The target is the damage-inducible protein DinB from Rhodobacterales: MNSQDPTRPFRLMARNNRLTNFRLGQTLRQLAPSEWEAPRSGFFPSLRSTLNHLLTVDLFYVDALEGGTTGFSHRETPEPYPDLDDLIAAQAEVDQRLIDFCEGLAPADLDRVVEVHRPDRVQREPLPELLLHMSHHATHHRGQVHAMLAATSIAPPPQFDEFLTRDATPARRDEMRALGWSEDYLAS

The starting design is an 85-residue minibinder: QEKFDWKQDPGEDPDDAGLSPLQKLDKKFKKKIRRAIAFLKRRLQRLIDAGGSLGGDDEAKRQQEIINTLRYIRKYKMFLQYDLM

Predicted structure:
Amino acid sequence: MNSQDPTRPFRLMARNNRLTNFRLGQTLRQLAPSEWEAPRSGFFPSLRSTLNHLLTVDLFYVDALEGGTTGFSHRETPEPYPDLDDLIAAQAEVDQRLIDFCEGLAPADLDRVVEVHRPDRVQREPLPELLLHMSHHATHHRGQVHAMLAATSIAPPPQFDEFLTRDATPARRDEMRALGWSEDYLAS
Amino acid sequence: QEKFDWKQDPGEDPDDAGLSPLQKLDKKFKKKIRRAIAFLKRRLQRLIDAGGSLGGDDEAKRQQEIINTLRYIRKYKMFLQYDLM
Repeated sequence: MNSQDPTRPFRLMARNNRLTNFRLGQTLRQLAPSEWEAPRSGFFPSLRSTLNHLLTVDLFYVDALEGGTTGFSHRETPEPYPDLDDLIAAQAEVDQRLIDFCEGLAPADLDRVVEVHRPDRVQREPLPELLLHMSHHATHHRGQVHAMLAATSIAPPPQFDEFLTRDATPARRDEMRALGWSEDYLAS
Repeated sequence: QEKFDWKQDPGEDPDDAGLSPLQKLDKKFKKKIRRAIAFLKRRLQRLIDAGGSLGGDDEAKRQQEIINTLRYIRKYKMFLQYDLM
């Protein structure tokens, strides 16, 4: 039965994304205050700049998935969320919006084209391809963040890529409890 | 050290009357980016002009600040060169 539900992978993707970002947020709260904005080697110059990029792009695409036309406005500065706690809260909120969107998908929705409104054009993306890109984009930048965290006071950082396995760490059980999630919910 | 003020309104352009709200926002963002690059280039020049005659920890700090300034210039140039959304 689950092999015949083409929307289930996207529900799993959204839940995994939320759980991963929850673990990341808990990890980031352990940083010494200077480590959040400290200059580092990498594509983006700091943890703060990297995570602001990830959040801003998520806000932009989730707005488009929801039928919005103004998600580009989230980019007012390169780092609209300079405060760590504000960023963690905003990421949790947009992660839940993505979950709600994916939980509402019917199989027919997978043929939809999403309009992504940019200043000079409307970009049209097949819905499944946009969702896959969001997952790829998040994984890519969380990998950069993981590498940066290895040089901080919290090294070694926890893994951000082990969810939805039967051998999940004890930390996953604590995180599931904190979110109020059962293993059946995560897998459904 | 003094930081670039991202909150400062770069002002209205007389030619903005024909732009959509998103076009105005993007133009204002890119104007802020260009100003931030100019600010960082002035910082970079001051760091270079301080010369290699500093000793010990002060020279190491200068070299690291040059590296950091170049990283931020590169990042901000990418907002003008690529669509990072």

The site on the target includes a loop running from P39 to P45, the stretch from F72 to E79, and the segment around R118 and P119. The binder's first helix lies against the latter two, its second helix reaches from the P39 loop to P78, and its tail sits near F60 and R118. Every structure and binding effect described here is computed, and none has been measured. Each variant is made from, and compared with, the best design so far, called the reference.

## Variant 1

Binder F29, in the first helix, rests on target R75, E76, T77 and P78. What does F29->N do?

Prediction: The effect is strongly negative, and no reliable pose emerges. A small polar amide probably cannot replace the broad ring over this stretch.

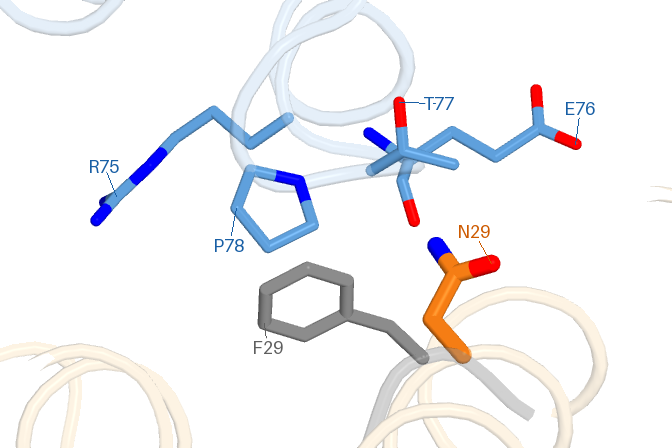
F29->N beside target R75, E76, T77 and P78, with the old side chain gray, the new one orange and the target blue. Dashes in these pictures mark polar contacts in a single prediction; the description keeps to bonds found in a majority of the models.

## Variant 2

Binder F79, in the second helix, shares target R75 and P78 with F29. How does F29->Y/F79->Y fare?

Prediction: A large negative effect follows, with the binder's placement uncertain. The added hydroxyls may be costly to bury, though their effects cannot be separated here.

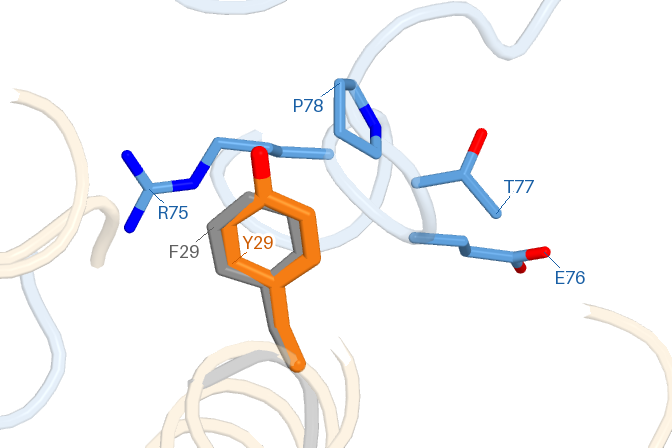
F29->Y near target R75 to P78, with the variant overlaid on the earlier pose.

## Variant 3

Binder L25 touches target F72 and S73, while binder Y72 lies on target P45. What comes of L25->F/Y72->W?

Prediction: The effect is strongly negative, leaving no dependable model of the complex. Both side chains grow, so crowding at either is plausible.

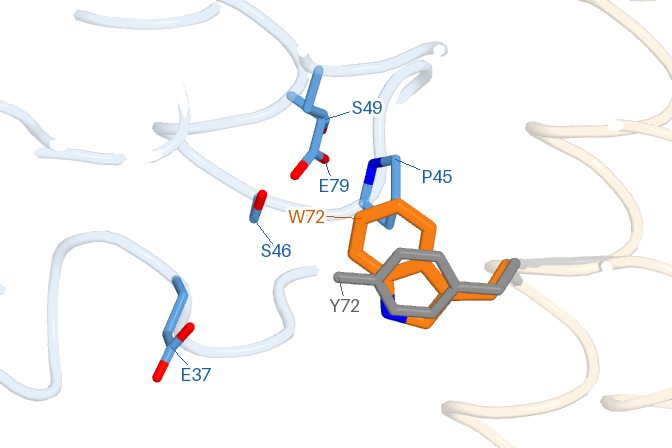
Y72->W near target P45, S46 and E79, with the variant overlaid on the earlier pose.

## Variant 4

In the second helix, binder N68 meets target P39 and binder M78 meets target F43. What about N68->D/M78->L?

Prediction: This pair has a large negative effect and no trustworthy pose. The new charge, the branched leucine or both could be responsible.

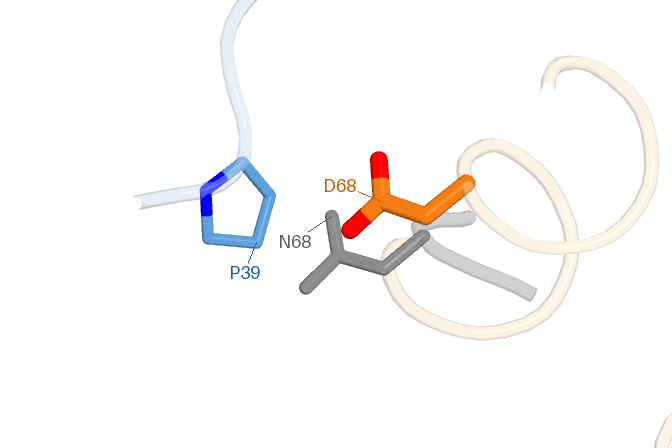
N68->D beside target P39.

## Variant 5

What does N68->D do alone, at the contact with target P39?

Prediction: The effect is negative, and the pose is again uncertain. Proline offers a carboxylate no partner, which may explain why the neutral amide is preferred. The milder outcome hints that M78->L added to the previous loss.

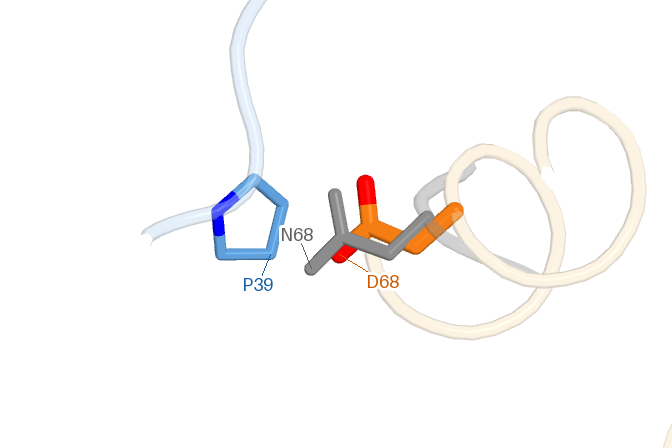
N68->D as a single substitution, beside target P39.

## Variant 6

Binder L22 contacts target F72 and H117, and binder R71 contacts target S41. How does L22->I/R71->M compare?

Prediction: The effect is neutral, so the reference stays. I22 touches target F72 and P119, and M71 finds P39 and P45. Binder K75 takes over R74's hydrogen bonds to the backbone of target G42 and F43 but loses its salt bridge to E79. These exchanges seem to balance.

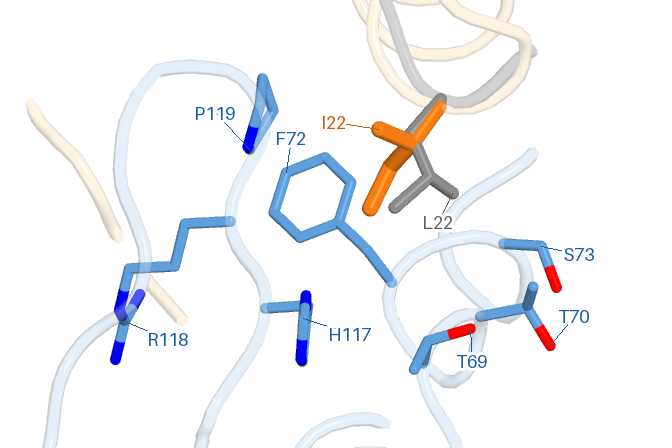
L22->I among target F72, H117, R118 and P119.

## Variant 7

Binder L25 sits against target F72 and S73. What happens with L25->M?

Prediction: A negative effect results, without a well-defined pose. Flexible methionine may anchor the first helix less firmly in this design.

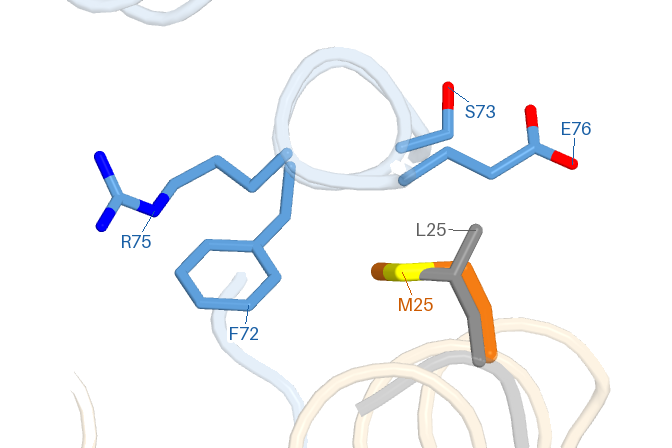
L25->M near target F72 and S73.

## Variant 8

Binder P10 is in a loop with no lasting target contact. Binder K75 lies against target F44, P45 and S49 and forms a salt bridge with E79. What does P10->D/K75->Y bring?

Prediction: The effect is strongly positive, and this variant becomes the reference. Y75 keeps the lysine's packing partners, adds target P78 and hydrogen-bonds to E79. The tail also shifts, bringing binder L84 onto target V57 and F60. An aromatic ring plausibly suits this phenylalanine and proline surface better than lysine. D10 still makes no steady contact, but neither substitution is tested alone, so the credit remains unassigned.

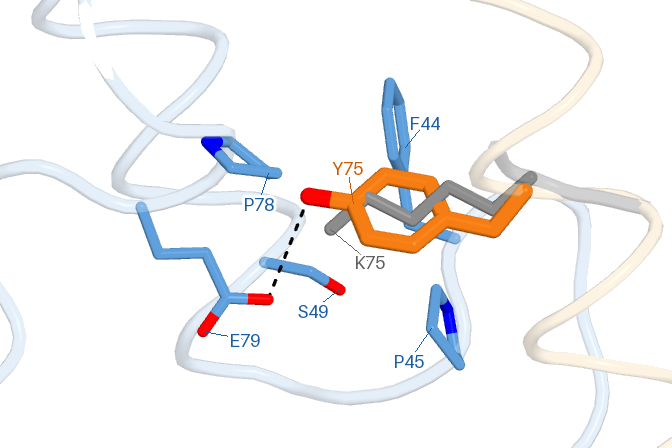
K75->Y among target F44, P45, S49, P78 and E79.

## Variant 9

Binder Y72 rests on target P45, and the backbone of binder M85 now hydrogen-bonds to target Y61 and H133. Where does Y72->E/M85->F lead?

Prediction: There is no appreciable change. E72 lets go of the target, while F85 packs against T56, V57, F60, F72 and R75, its backbone bonding to R118. A gain at the tail may offset a loss in the helix, or both may matter little.

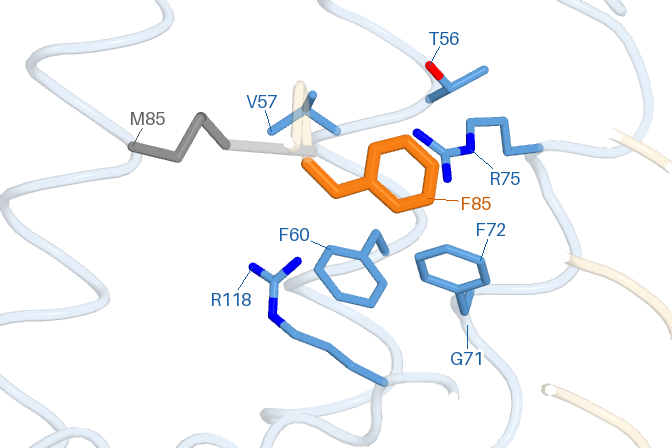
M85->F near target T56, V57, F60, F72, R75 and R118.

## Variant 10

Binder L25 touches target F72 and S73. Binder L84 touches V57, F60 and F72, with a backbone hydrogen bond to R118. What follows from L25->I/L84->M?

Prediction: The effect is neutral. I25 retains only S73, and M84 moves to target F44 while binder M85 covers F60 and F72. The tail appears able to swap one hydrophobic side chain for its neighbour.

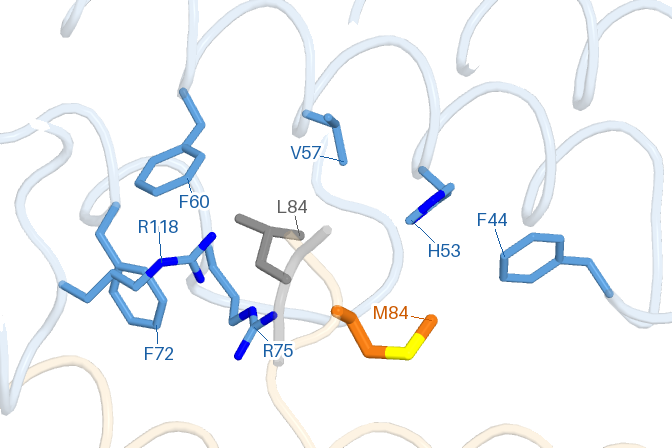
L84->M near target F44, V57, F60 and F72.

## Variant 11

Binder L25 still contacts target F72 and S73. What does L25->M do in the present reference?

Prediction: This time little changes, although M25 touches only S73. The same substitution was negative earlier, so the improved reference may be better able to absorb a weaker local fit.

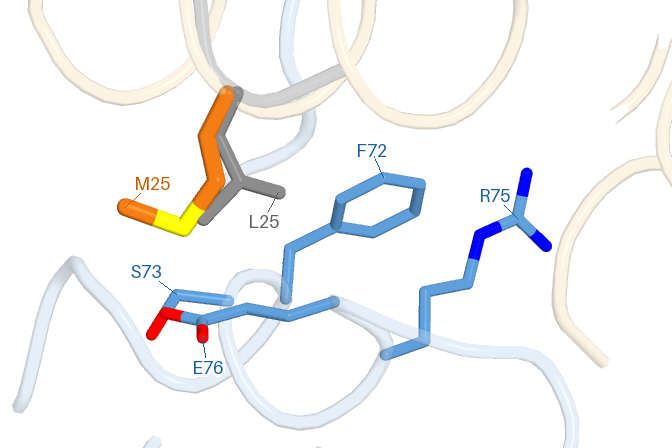
L25->M in the newer reference, near target F72 and S73.

## Variant 12

Binder F29 spans target R75 to P78, and binder Y76 also touches P78. How does F29->L/Y76->L turn out?

Prediction: The effect is negative. L76 keeps P78, but L29 reaches only R75 and T77, and binder Y75 loses its hydrogen bond to E79. Leucine probably covers less of this surface than a ring, though either substitution could contribute.

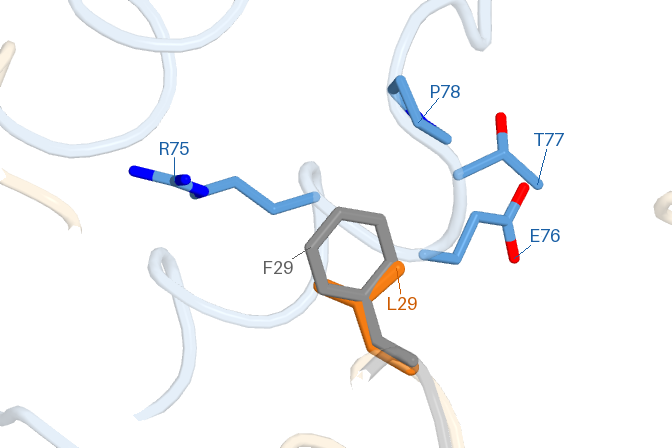
F29->L beside target R75, E76, T77 and P78.

## Variant 13

Binder Q23 touches target P119 and hydrogen-bonds to its backbone, while binder R71 lies along target R40 and S41. What is the result of Q23->L/R71->K?

Prediction: The variant is about level with the reference. L23 stays on P119 without the hydrogen bond, and K71 bonds to the backbone of R40. Neither original side chain seems essential.

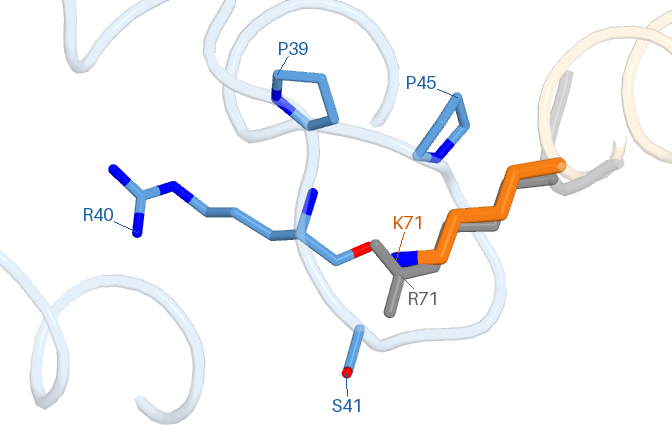
R71->K near target P39, R40 and S41.

## Variant 14

Binder R71 lies against target R40 and S41. What does the charge reversal R71->E do?

Prediction: Again the effect is neutral. E71 only grazes target G42, suggesting that this position contributes little to predicted binding.

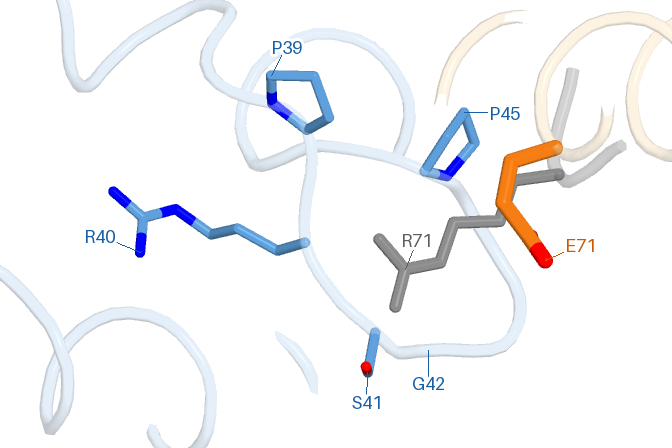
R71->E near target R40, S41 and G42.

## Variant 15

Binder Q81, late in the second helix, has no persistent target contact. What does Q81->K do?

Prediction: The effect is positive, making this the new reference. K81 has no steady contact either. Elsewhere, binder D26 regains its salt bridge to target R75, F79 packs against R75 and M85 against F60, while the hydrogen bond from Y75 to E79 is among the losses. Similar shifts occur in neutral variants, so the contacts do not explain the gain.

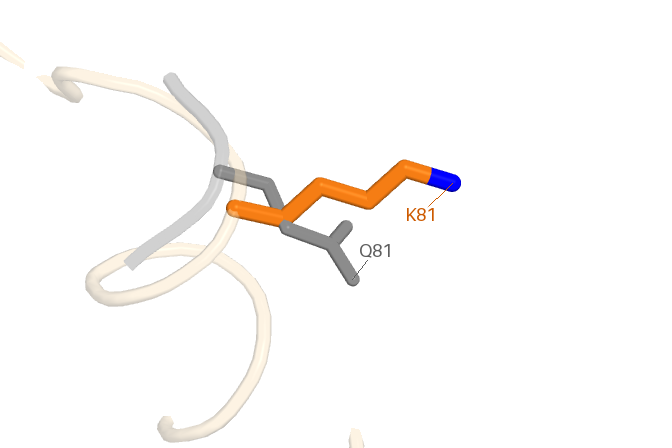
Q81->K, with no target residue close enough to be drawn.

## Variant 16

Binder S20, in a loop, just brushes target P119, and binder F29 covers target R75 to P78. How does S20->F/F29->H fare?

Prediction: A large negative effect appears, with no credible pose. Histidine's smaller, polar ring may suit position 29 poorly, but the bulk added at position 20 could also matter.

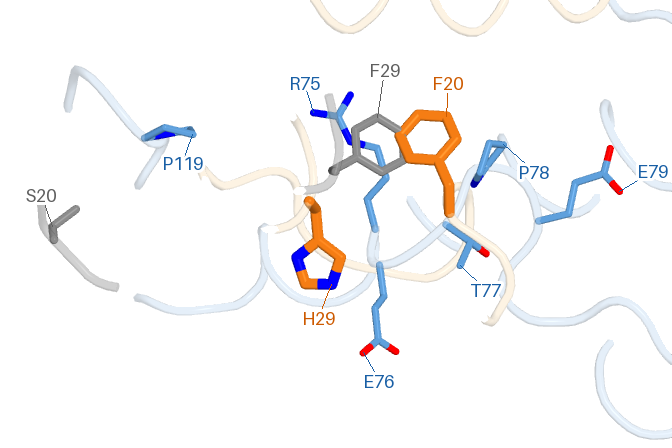
S20->F/F29->H near target R75 to E79 and P119, with the variant overlaid on the earlier pose.

## Variant 17

With binder F29 lying across target R75 to P78, what does F29->Y do by itself?

Prediction: The effect is negative. Y29 touches the same residues, but binder L25 loses target F72, and binder D26 and F79 lose their contacts with R75. The hydroxyl may displace the surrounding side chains.

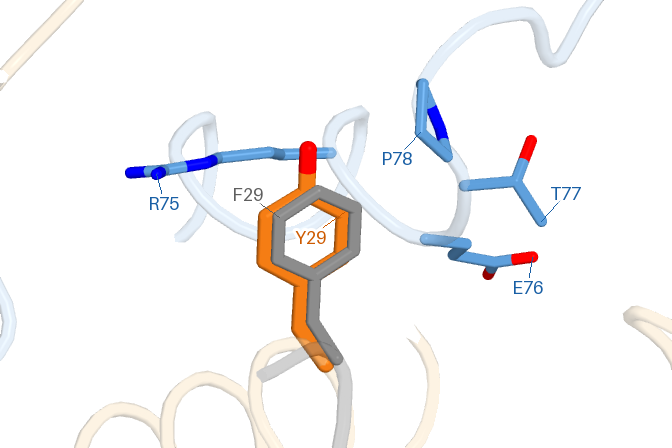
F29->Y beside target R75, E76, T77 and P78.

## What this target wants

The best design is variant 15, which carries P10->D/K75->Y/Q81->K and is predicted to bind far better than the start: QEKFDWKQDDGEDPDDAGLSPLQKLDKKFKKKIRRAIAFLKRRLQRLIDAGGSLGGDDEAKRQQEIINTLRYIRYYKMFLKYDLM

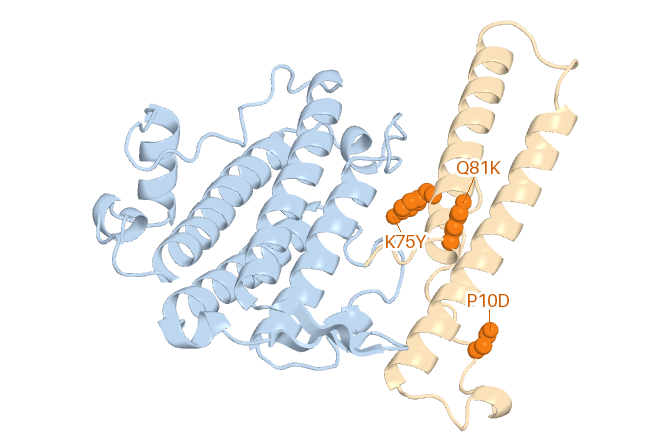
The final complex, with the target pale blue, the binder pale orange and the substituted side chains as orange spheres.

The predictions favor an interface built around the target's R75 to P78 stretch. Phenylalanine at binder position 29 is the clearest preference, since every variant replacing it fares worse, including asparagine and tyrosine alone. Binder W6, I33, Y76 and F79 join it around target P78, and binder D26 pairs with target R75, though none of these is tested singly.

Along the P39 loop, the predictions favor tyrosine at binder position 75, against target F44 and P45, as introduced together with D10. They also favor neutral asparagine over aspartate at 68. Binder M78 on target F43 is best left in place on the limited evidence.

Medium-sized hydrophobic residues at binder positions 22 and 25 suit the area around target F72, with leucine the safest at 25. The tail accepts several hydrophobic arrangements near target F60, position 71 tolerates either charge, and lysine at 81 helps for unclear reasons.

The predictions argue against smaller or more polar side chains at 29, a negative charge at 68, and enlarging 25 and 72 together.